Interviewer: Which surface does this minibinder cover on its target, a bacterial polymerase nucleotidyl transferase domain-containing protein?

The target sequence is: MDLEALRTRREAILSLCARHGAVRVRVFGSVARGEARGDSDLDLLVVFEEGRTLLDHARLKLALEGLLGVRVDVVSERGLAPRLREQVLREAIPL

The starting binder, 91 residues long, is: NRIFKKFLKYLLKEVVRVMRLLKKEKDPEKRKDFEDYLETLDEVAKNVYKTGSYEKVLKFLKKLKKRSSFSPLVKKGIQNLIKKLKSLFNQ

Designer: Mainly a helix bearing the target's Leu54, Leu55, Ala58 and Leu62. The binder's first helix lays Leu12, Val15, Val16 and Met19 on this hydrophobic patch, and its Arg20 forms a salt bridge with target Glu65. Its second helix contributes Asp42 and Ala45. All structures and changes in binding here are computed, not measured.

Interviewer: With Leu12Val in the binder, is binding tightened or loosened?

Designer: Greatly loosened, by the look of the prediction. Leu12 rests against target Leu54, His57 and Ala58, whereas the variant has no reliable pose. Valine is shorter and less suited to a helix, so it probably fills that space poorly. The starting design remains our template, the best so far.

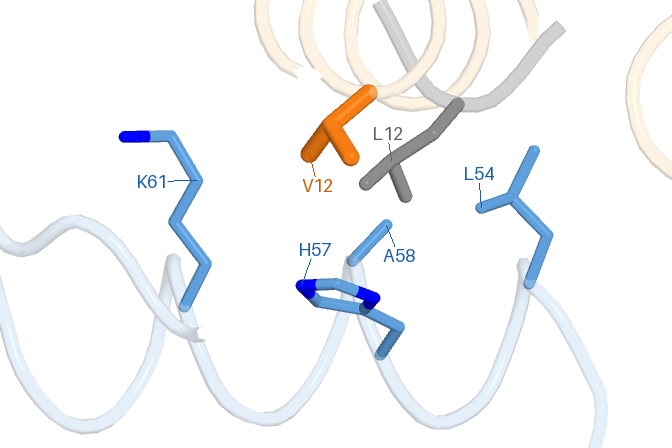
Leu12Val, with the old side chain gray, the new one orange, and target Leu54, His57, Ala58 and Lys61 blue. These views use one predicted model apiece and draw its polar contacts as dashes; the description keeps to bonds found in a majority of the models.

Interviewer: Does Lys5Tyr compromise binding relative to the template?

Designer: No, it's a large predicted improvement. Lysine only grazes target Arg78 and Leu80, while tyrosine lies against Gly79, Leu80, Ala81 and Pro82, probably offering that loop region a broader surface. Binder Val16, Leu38 and Tyr49 also gain contacts with target Leu62, Leu55 and Arg78 respectively, and binder Arg20 no longer sits near the target's positive Lys61. This becomes the template.

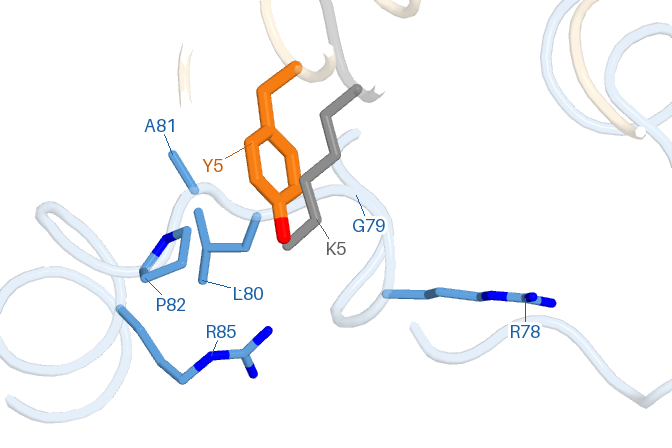
Lys5Tyr beside target Arg78 through Pro82 and Arg85.

Interviewer: Is Leu12Phe a gain-of-affinity mutation?

Designer: No, predicted affinity is about unchanged. The ring keeps leucine's partners and adds target Lys61, but binder Tyr5 loses target Gly79 and Leu80, and binder Val16 loses target Leu62. The gains and losses may cancel. Leucine stays.

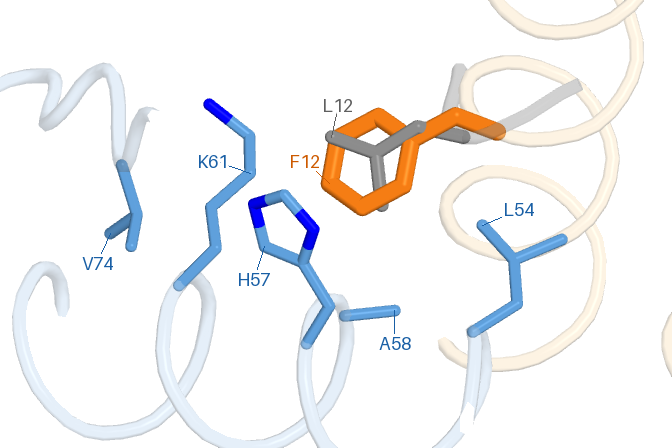
Leu12Phe among target Leu54, His57, Ala58, Lys61 and Val74.

Interviewer: With Leu11Lys, would the binder hold on more firmly?

Designer: No, far less firmly in the prediction. Leu11 only brushes target Leu54, yet the variant cannot be placed with confidence. This leucine may support the binder's own helical packing, where a charge would be costly.

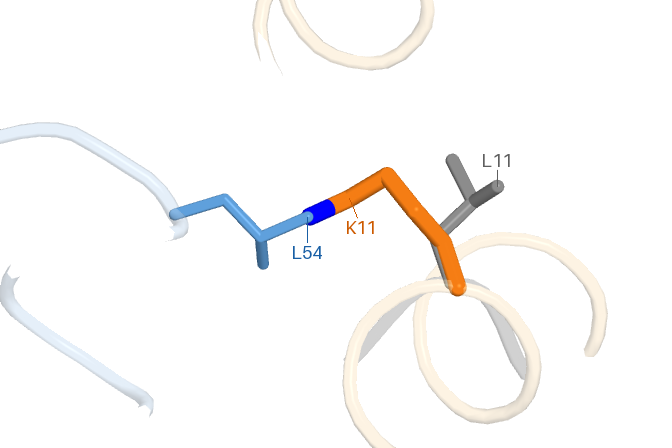
Leu11Lys near target Leu54, with the variant laid onto the earlier design's pose.

Interviewer: Do Lys9Arg, Asp42Lys and Val44Ala together tend to improve or spoil binding?

Designer: They tend to improve predicted binding. Lys42 keeps aspartate's contacts with target Thr53 and Leu55, though a hydrogen bond to the Leu54 backbone goes. Binder positions 9 and 44 have no stable target contact before or after. The contacts don't explain the gain, and no single mutation can be credited. All three enter the template.

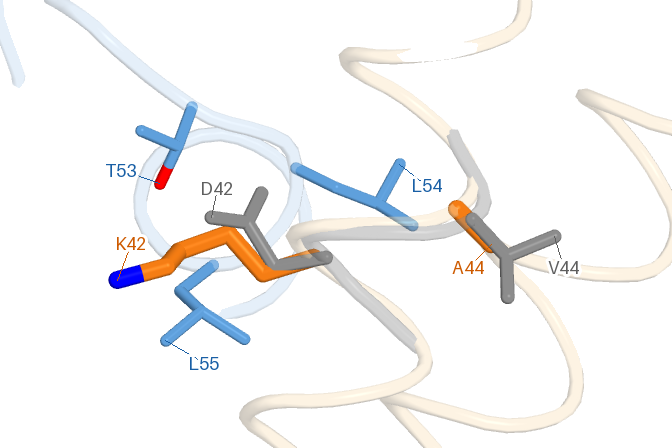
Asp42Lys and Val44Ala with target Thr53, Leu54 and Leu55.

Interviewer: Before I put Ala45His on the order sheet, does it hurt binding?

Designer: Yes, predicted binding suffers badly. Both side chains touch target Leu54, but binder Tyr49 loses target Arg78. The bulkier ring may push the second helix out of position, so alanine stays.

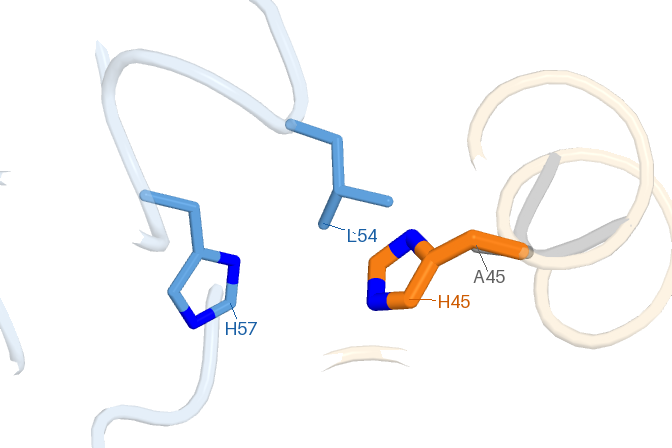
Ala45His near target Leu54 and His57, with the old binder laid onto the new pose.

Interviewer: With Arg2Leu, Lys30Ile and Ala45His combined, is binding tightened or loosened?

Designer: Loosened, as modelled. Binder Arg2 lies against target Arg83 despite their like charges, while leucine just grazes target Ala81. Binder position 30 stays off the interface, and His45 again meets target Leu54. Histidine is the likeliest cause, given its effect alone.

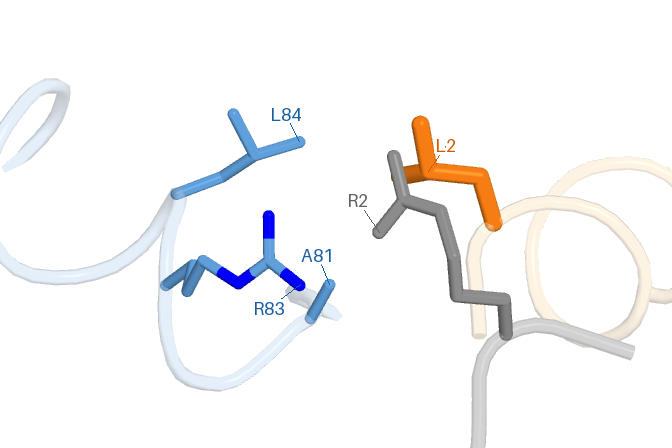
Arg2Leu with target Ala81, Arg83 and Leu84.

Interviewer: Do Tyr5Ile, Leu12Arg and Tyr49Gln compromise binding relative to the template?

Designer: Yes, the prediction is much worse, with no dependable pose. The variant removes both rings resting on the target's Arg78 to Pro82 stretch and puts a charge where binder Leu12 meets the hydrophobic patch. Any of these could contribute.

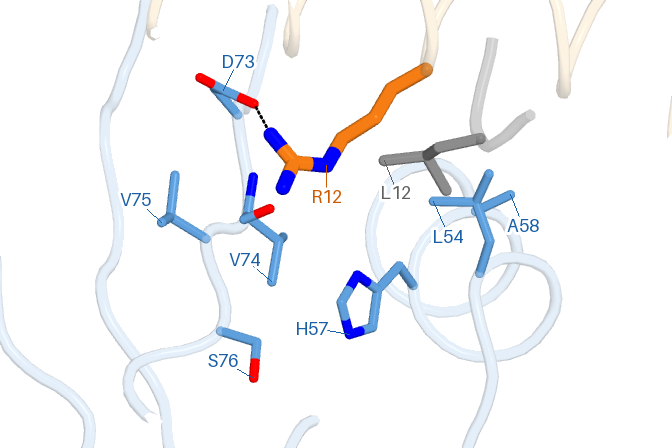
Leu12Arg with target Leu54, His57, Ala58 and Asp73 through Ser76.

Interviewer: Is Arg2Leu alone a gain-of-affinity mutation?

Designer: No, computed affinity hardly moves. Both the packing and the likely repulsion with target Arg83 disappear, perhaps offsetting each other, and leucine only skims Ala81. That further implicates Ala45His in the earlier combination. The template keeps Arg2.

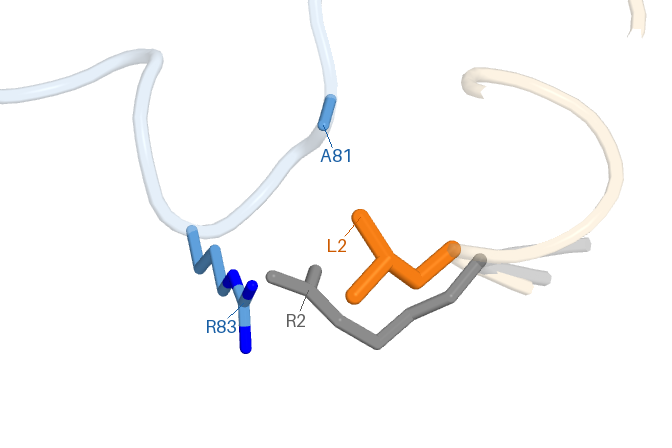
Arg2Leu beside target Ala81 and Arg83.

Interviewer: Would a binder carrying Leu12Met, Met19Pro and Ala45Ser hold the target more firmly?

Designer: No, it's expected to hold far less firmly, and its placement on the target is uncertain. In the template, Leu12 meets target Leu54, His57 and Ala58, Met19 covers target Leu55, Ala58, Arg59 and Leu62, and Ala45 touches target Leu54. Proline could both remove methionine's broad contact and kink the first helix. A more flexible Met12 or a polar Ser45 could also contribute, so the loss can't be pinned on one mutation.

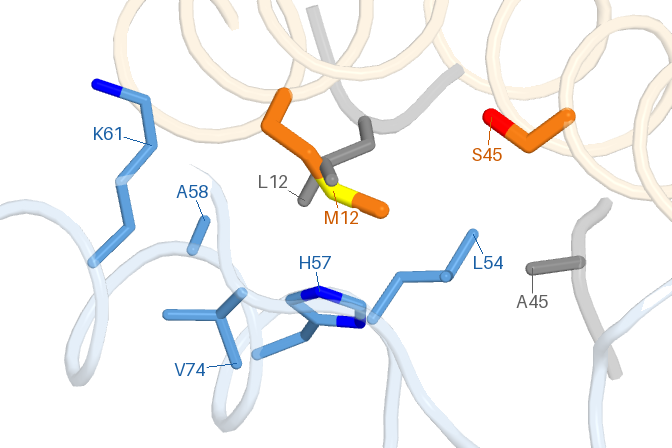
Leu12Met and Ala45Ser with target Leu54, His57, Ala58, Lys61 and Val74.

Interviewer: Does Lys13Gly tend to improve or spoil binding?

Designer: It seems to do neither in the prediction. Neither residue makes a lasting target contact. Glycine can destabilize a helix, but no clear penalty appears here. Lysine stays.

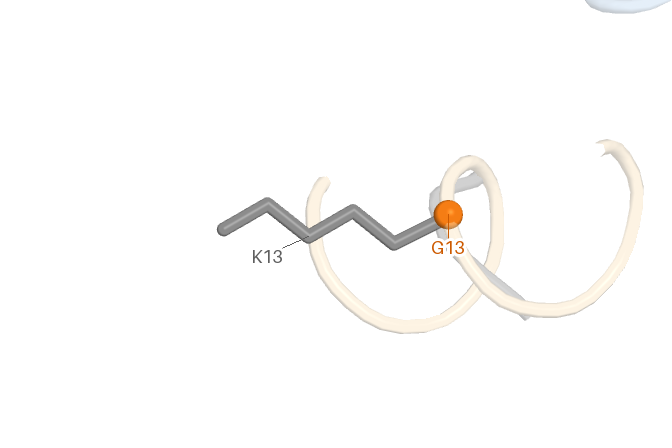
Lys13Gly, with no target residue close enough to draw.

Interviewer: Before I order Ile78Val, does it hurt binding?

Designer: No, it's predicted to be essentially neutral. This position on the binder's fourth helix doesn't steadily engage the target with either side chain, and trimming one carbon is a mild change. It isn't carried forward.

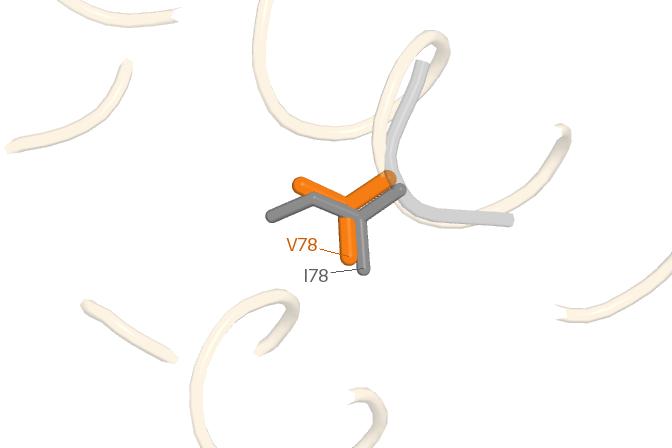
Ile78Val, with no target residue near enough to appear.

Interviewer: With Val16Trp, is binding tightened or loosened?

Designer: Sharply loosened, judging by the prediction. Val16 fits against target Ala58 and Lys61, and with tryptophan no convincing pose emerges. The helices probably approach too closely there to admit such a large ring.

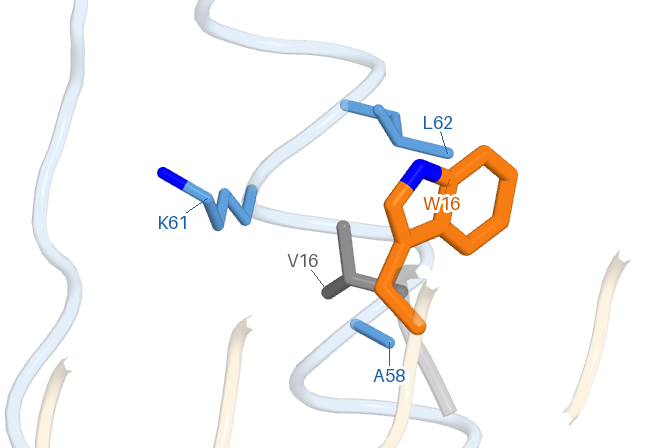
Val16Trp facing target Ala58, Lys61 and Leu62.

Interviewer: Does Leu11Glu compromise binding relative to the template?

Designer: Yes, severely, according to the prediction. Glutamate brushes target Leu54 just as leucine does, so the contacts don't explain it. Since both charges fare badly here, the binder probably needs a hydrophobic side chain for its own packing.

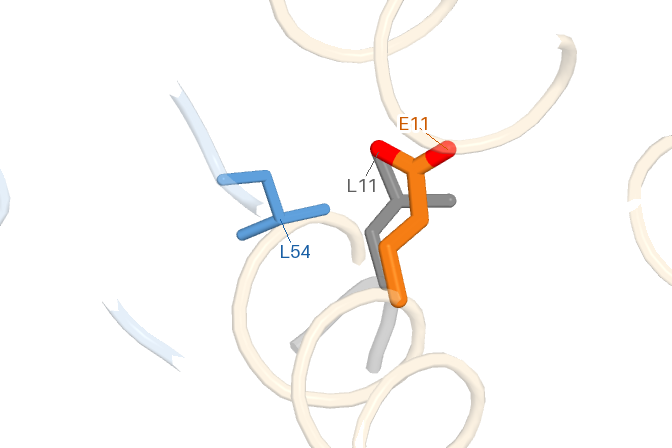
Leu11Glu near target Leu54.

Interviewer: Do Tyr5Ser, Lys42Asp and Tyr49Asn bring a gain in affinity?

Designer: No, they reduce predicted affinity. Ser5 gives up the target's Gly79 to Pro82 stretch, Asn49 loses target Arg78, and Asp42 keeps target Leu55 but not Thr53. The shorter side chains seem to lack reach, though their effects can't be separated.

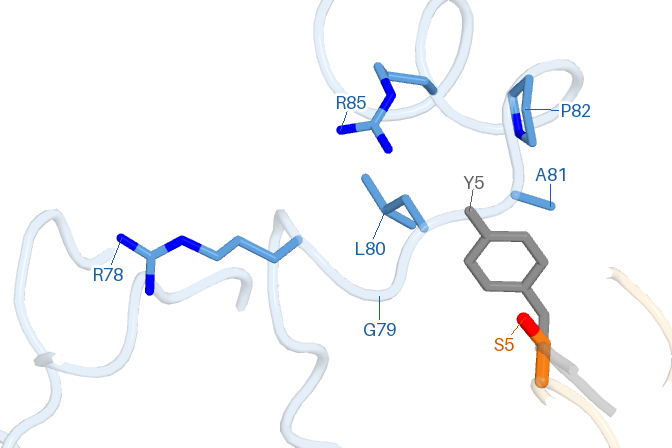
Tyr5Ser beside target Arg78 through Pro82 and Arg85.

Interviewer: With Tyr5Leu, would the binder hold on more firmly?

Designer: No, far less firmly, as computed. Tyrosine covers target Gly79 through Pro82, while the leucine variant has no trustworthy pose. Hydrophobicity alone appears insufficient, and the ring's flat shape or its hydroxyl may matter.

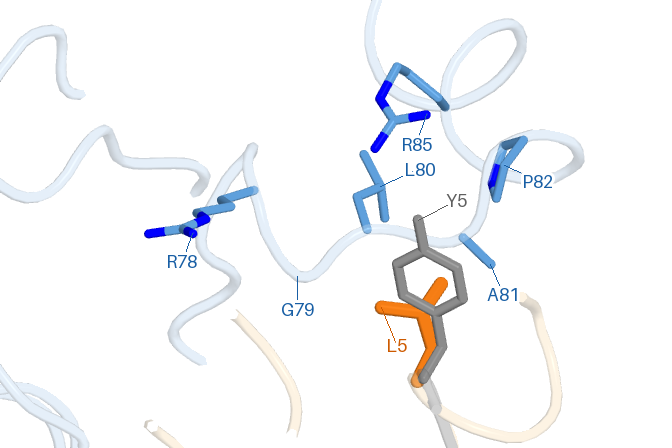
Tyr5Leu beside target Arg78 through Pro82, with the variant laid onto the earlier design's pose.

Interviewer: Does Glu29Gln tend to improve or spoil binding?

Designer: Neither, the prediction suggests. This second-helix position has no persistent target partner either way, so its charge probably matters little. The template is unchanged.

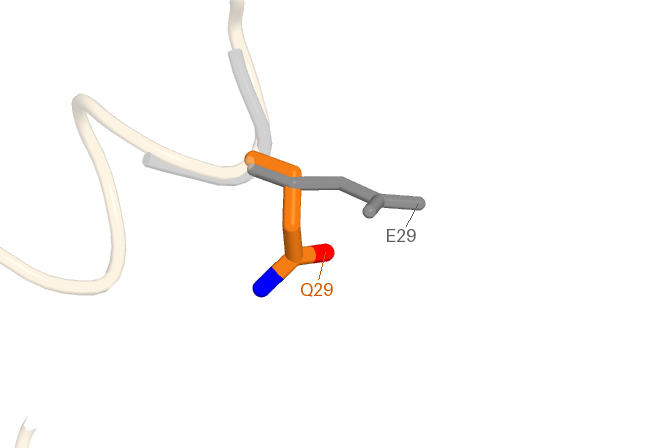
Glu29Gln, with no target residue near enough to show.

Interviewer: Before I order Arg20Gly, Lys42Tyr and Tyr49His together, do they hurt binding?

Designer: Yes, predicted binding suffers greatly, and the pose becomes uncertain. Glycine cannot reproduce Arg20's salt bridge to target Glu65 or its contact with Leu62. The other mutations alter the partners of target Thr53, Leu55 and Arg78, so the cause can't be isolated.

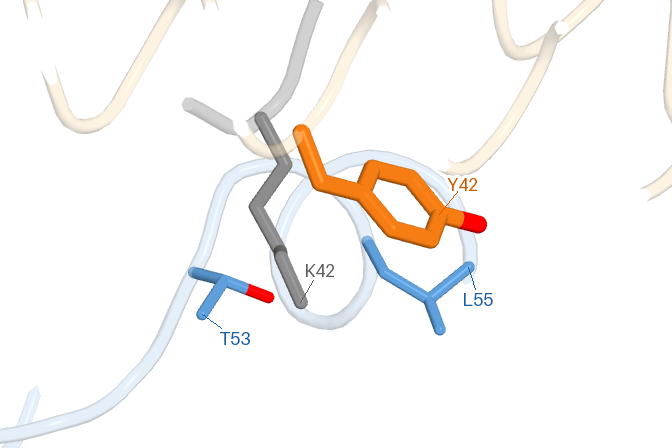
Lys42Tyr with target Thr53 and Leu55.

Interviewer: Which design comes out best overall?

Designer: The one carrying Lys5Tyr, Lys9Arg, Asp42Lys and Val44Ala. It is predicted to bind far better than the start, with a confidently modelled interface.

Its sequence is: NRIFYKFLRYLLKEVVRVMRLLKKEKDPEKRKDFEDYLETLKEAAKNVYKTGSYEKVLKFLKKLKKRSSFSPLVKKGIQNLIKKLKSLFNQ

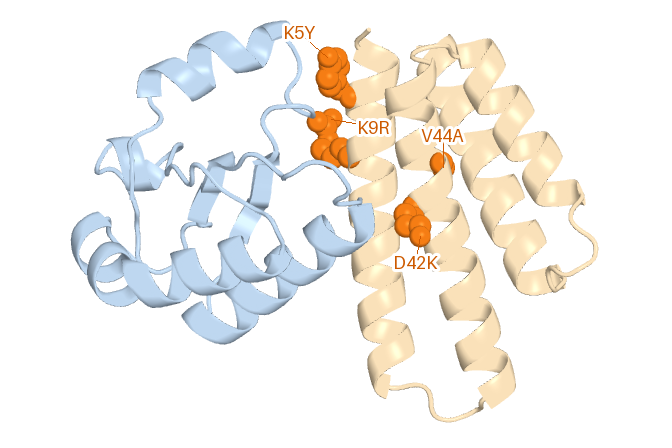
The final complex, with the target pale blue, the binder pale orange and side chains that differ from the start as orange spheres.

Interviewer: So what does this target want from a binder?

Designer: The predictions favor a hydrophobic helix face, made of binder Leu12, Val15, Val16 and Met19, over the target's Leu54 to Leu62 patch. Binder Tyr5 extends that face onto target Gly79 through Pro82, the clearest single gain, while binder Arg20 pairs with target Glu65. From the second helix, Leu38, Lys42 and Ala45 cover target Thr53 to Leu55, and Tyr49 reaches target Arg78.

They favor tyrosine at binder position 5, leucine or phenylalanine at 12, leucine at 11, and compact side chains at 16 and 45. They argue against leucine at 5, valine at 12, either charge at 11, and bulky rings at 16 or 45, where the helices seem to pack closely.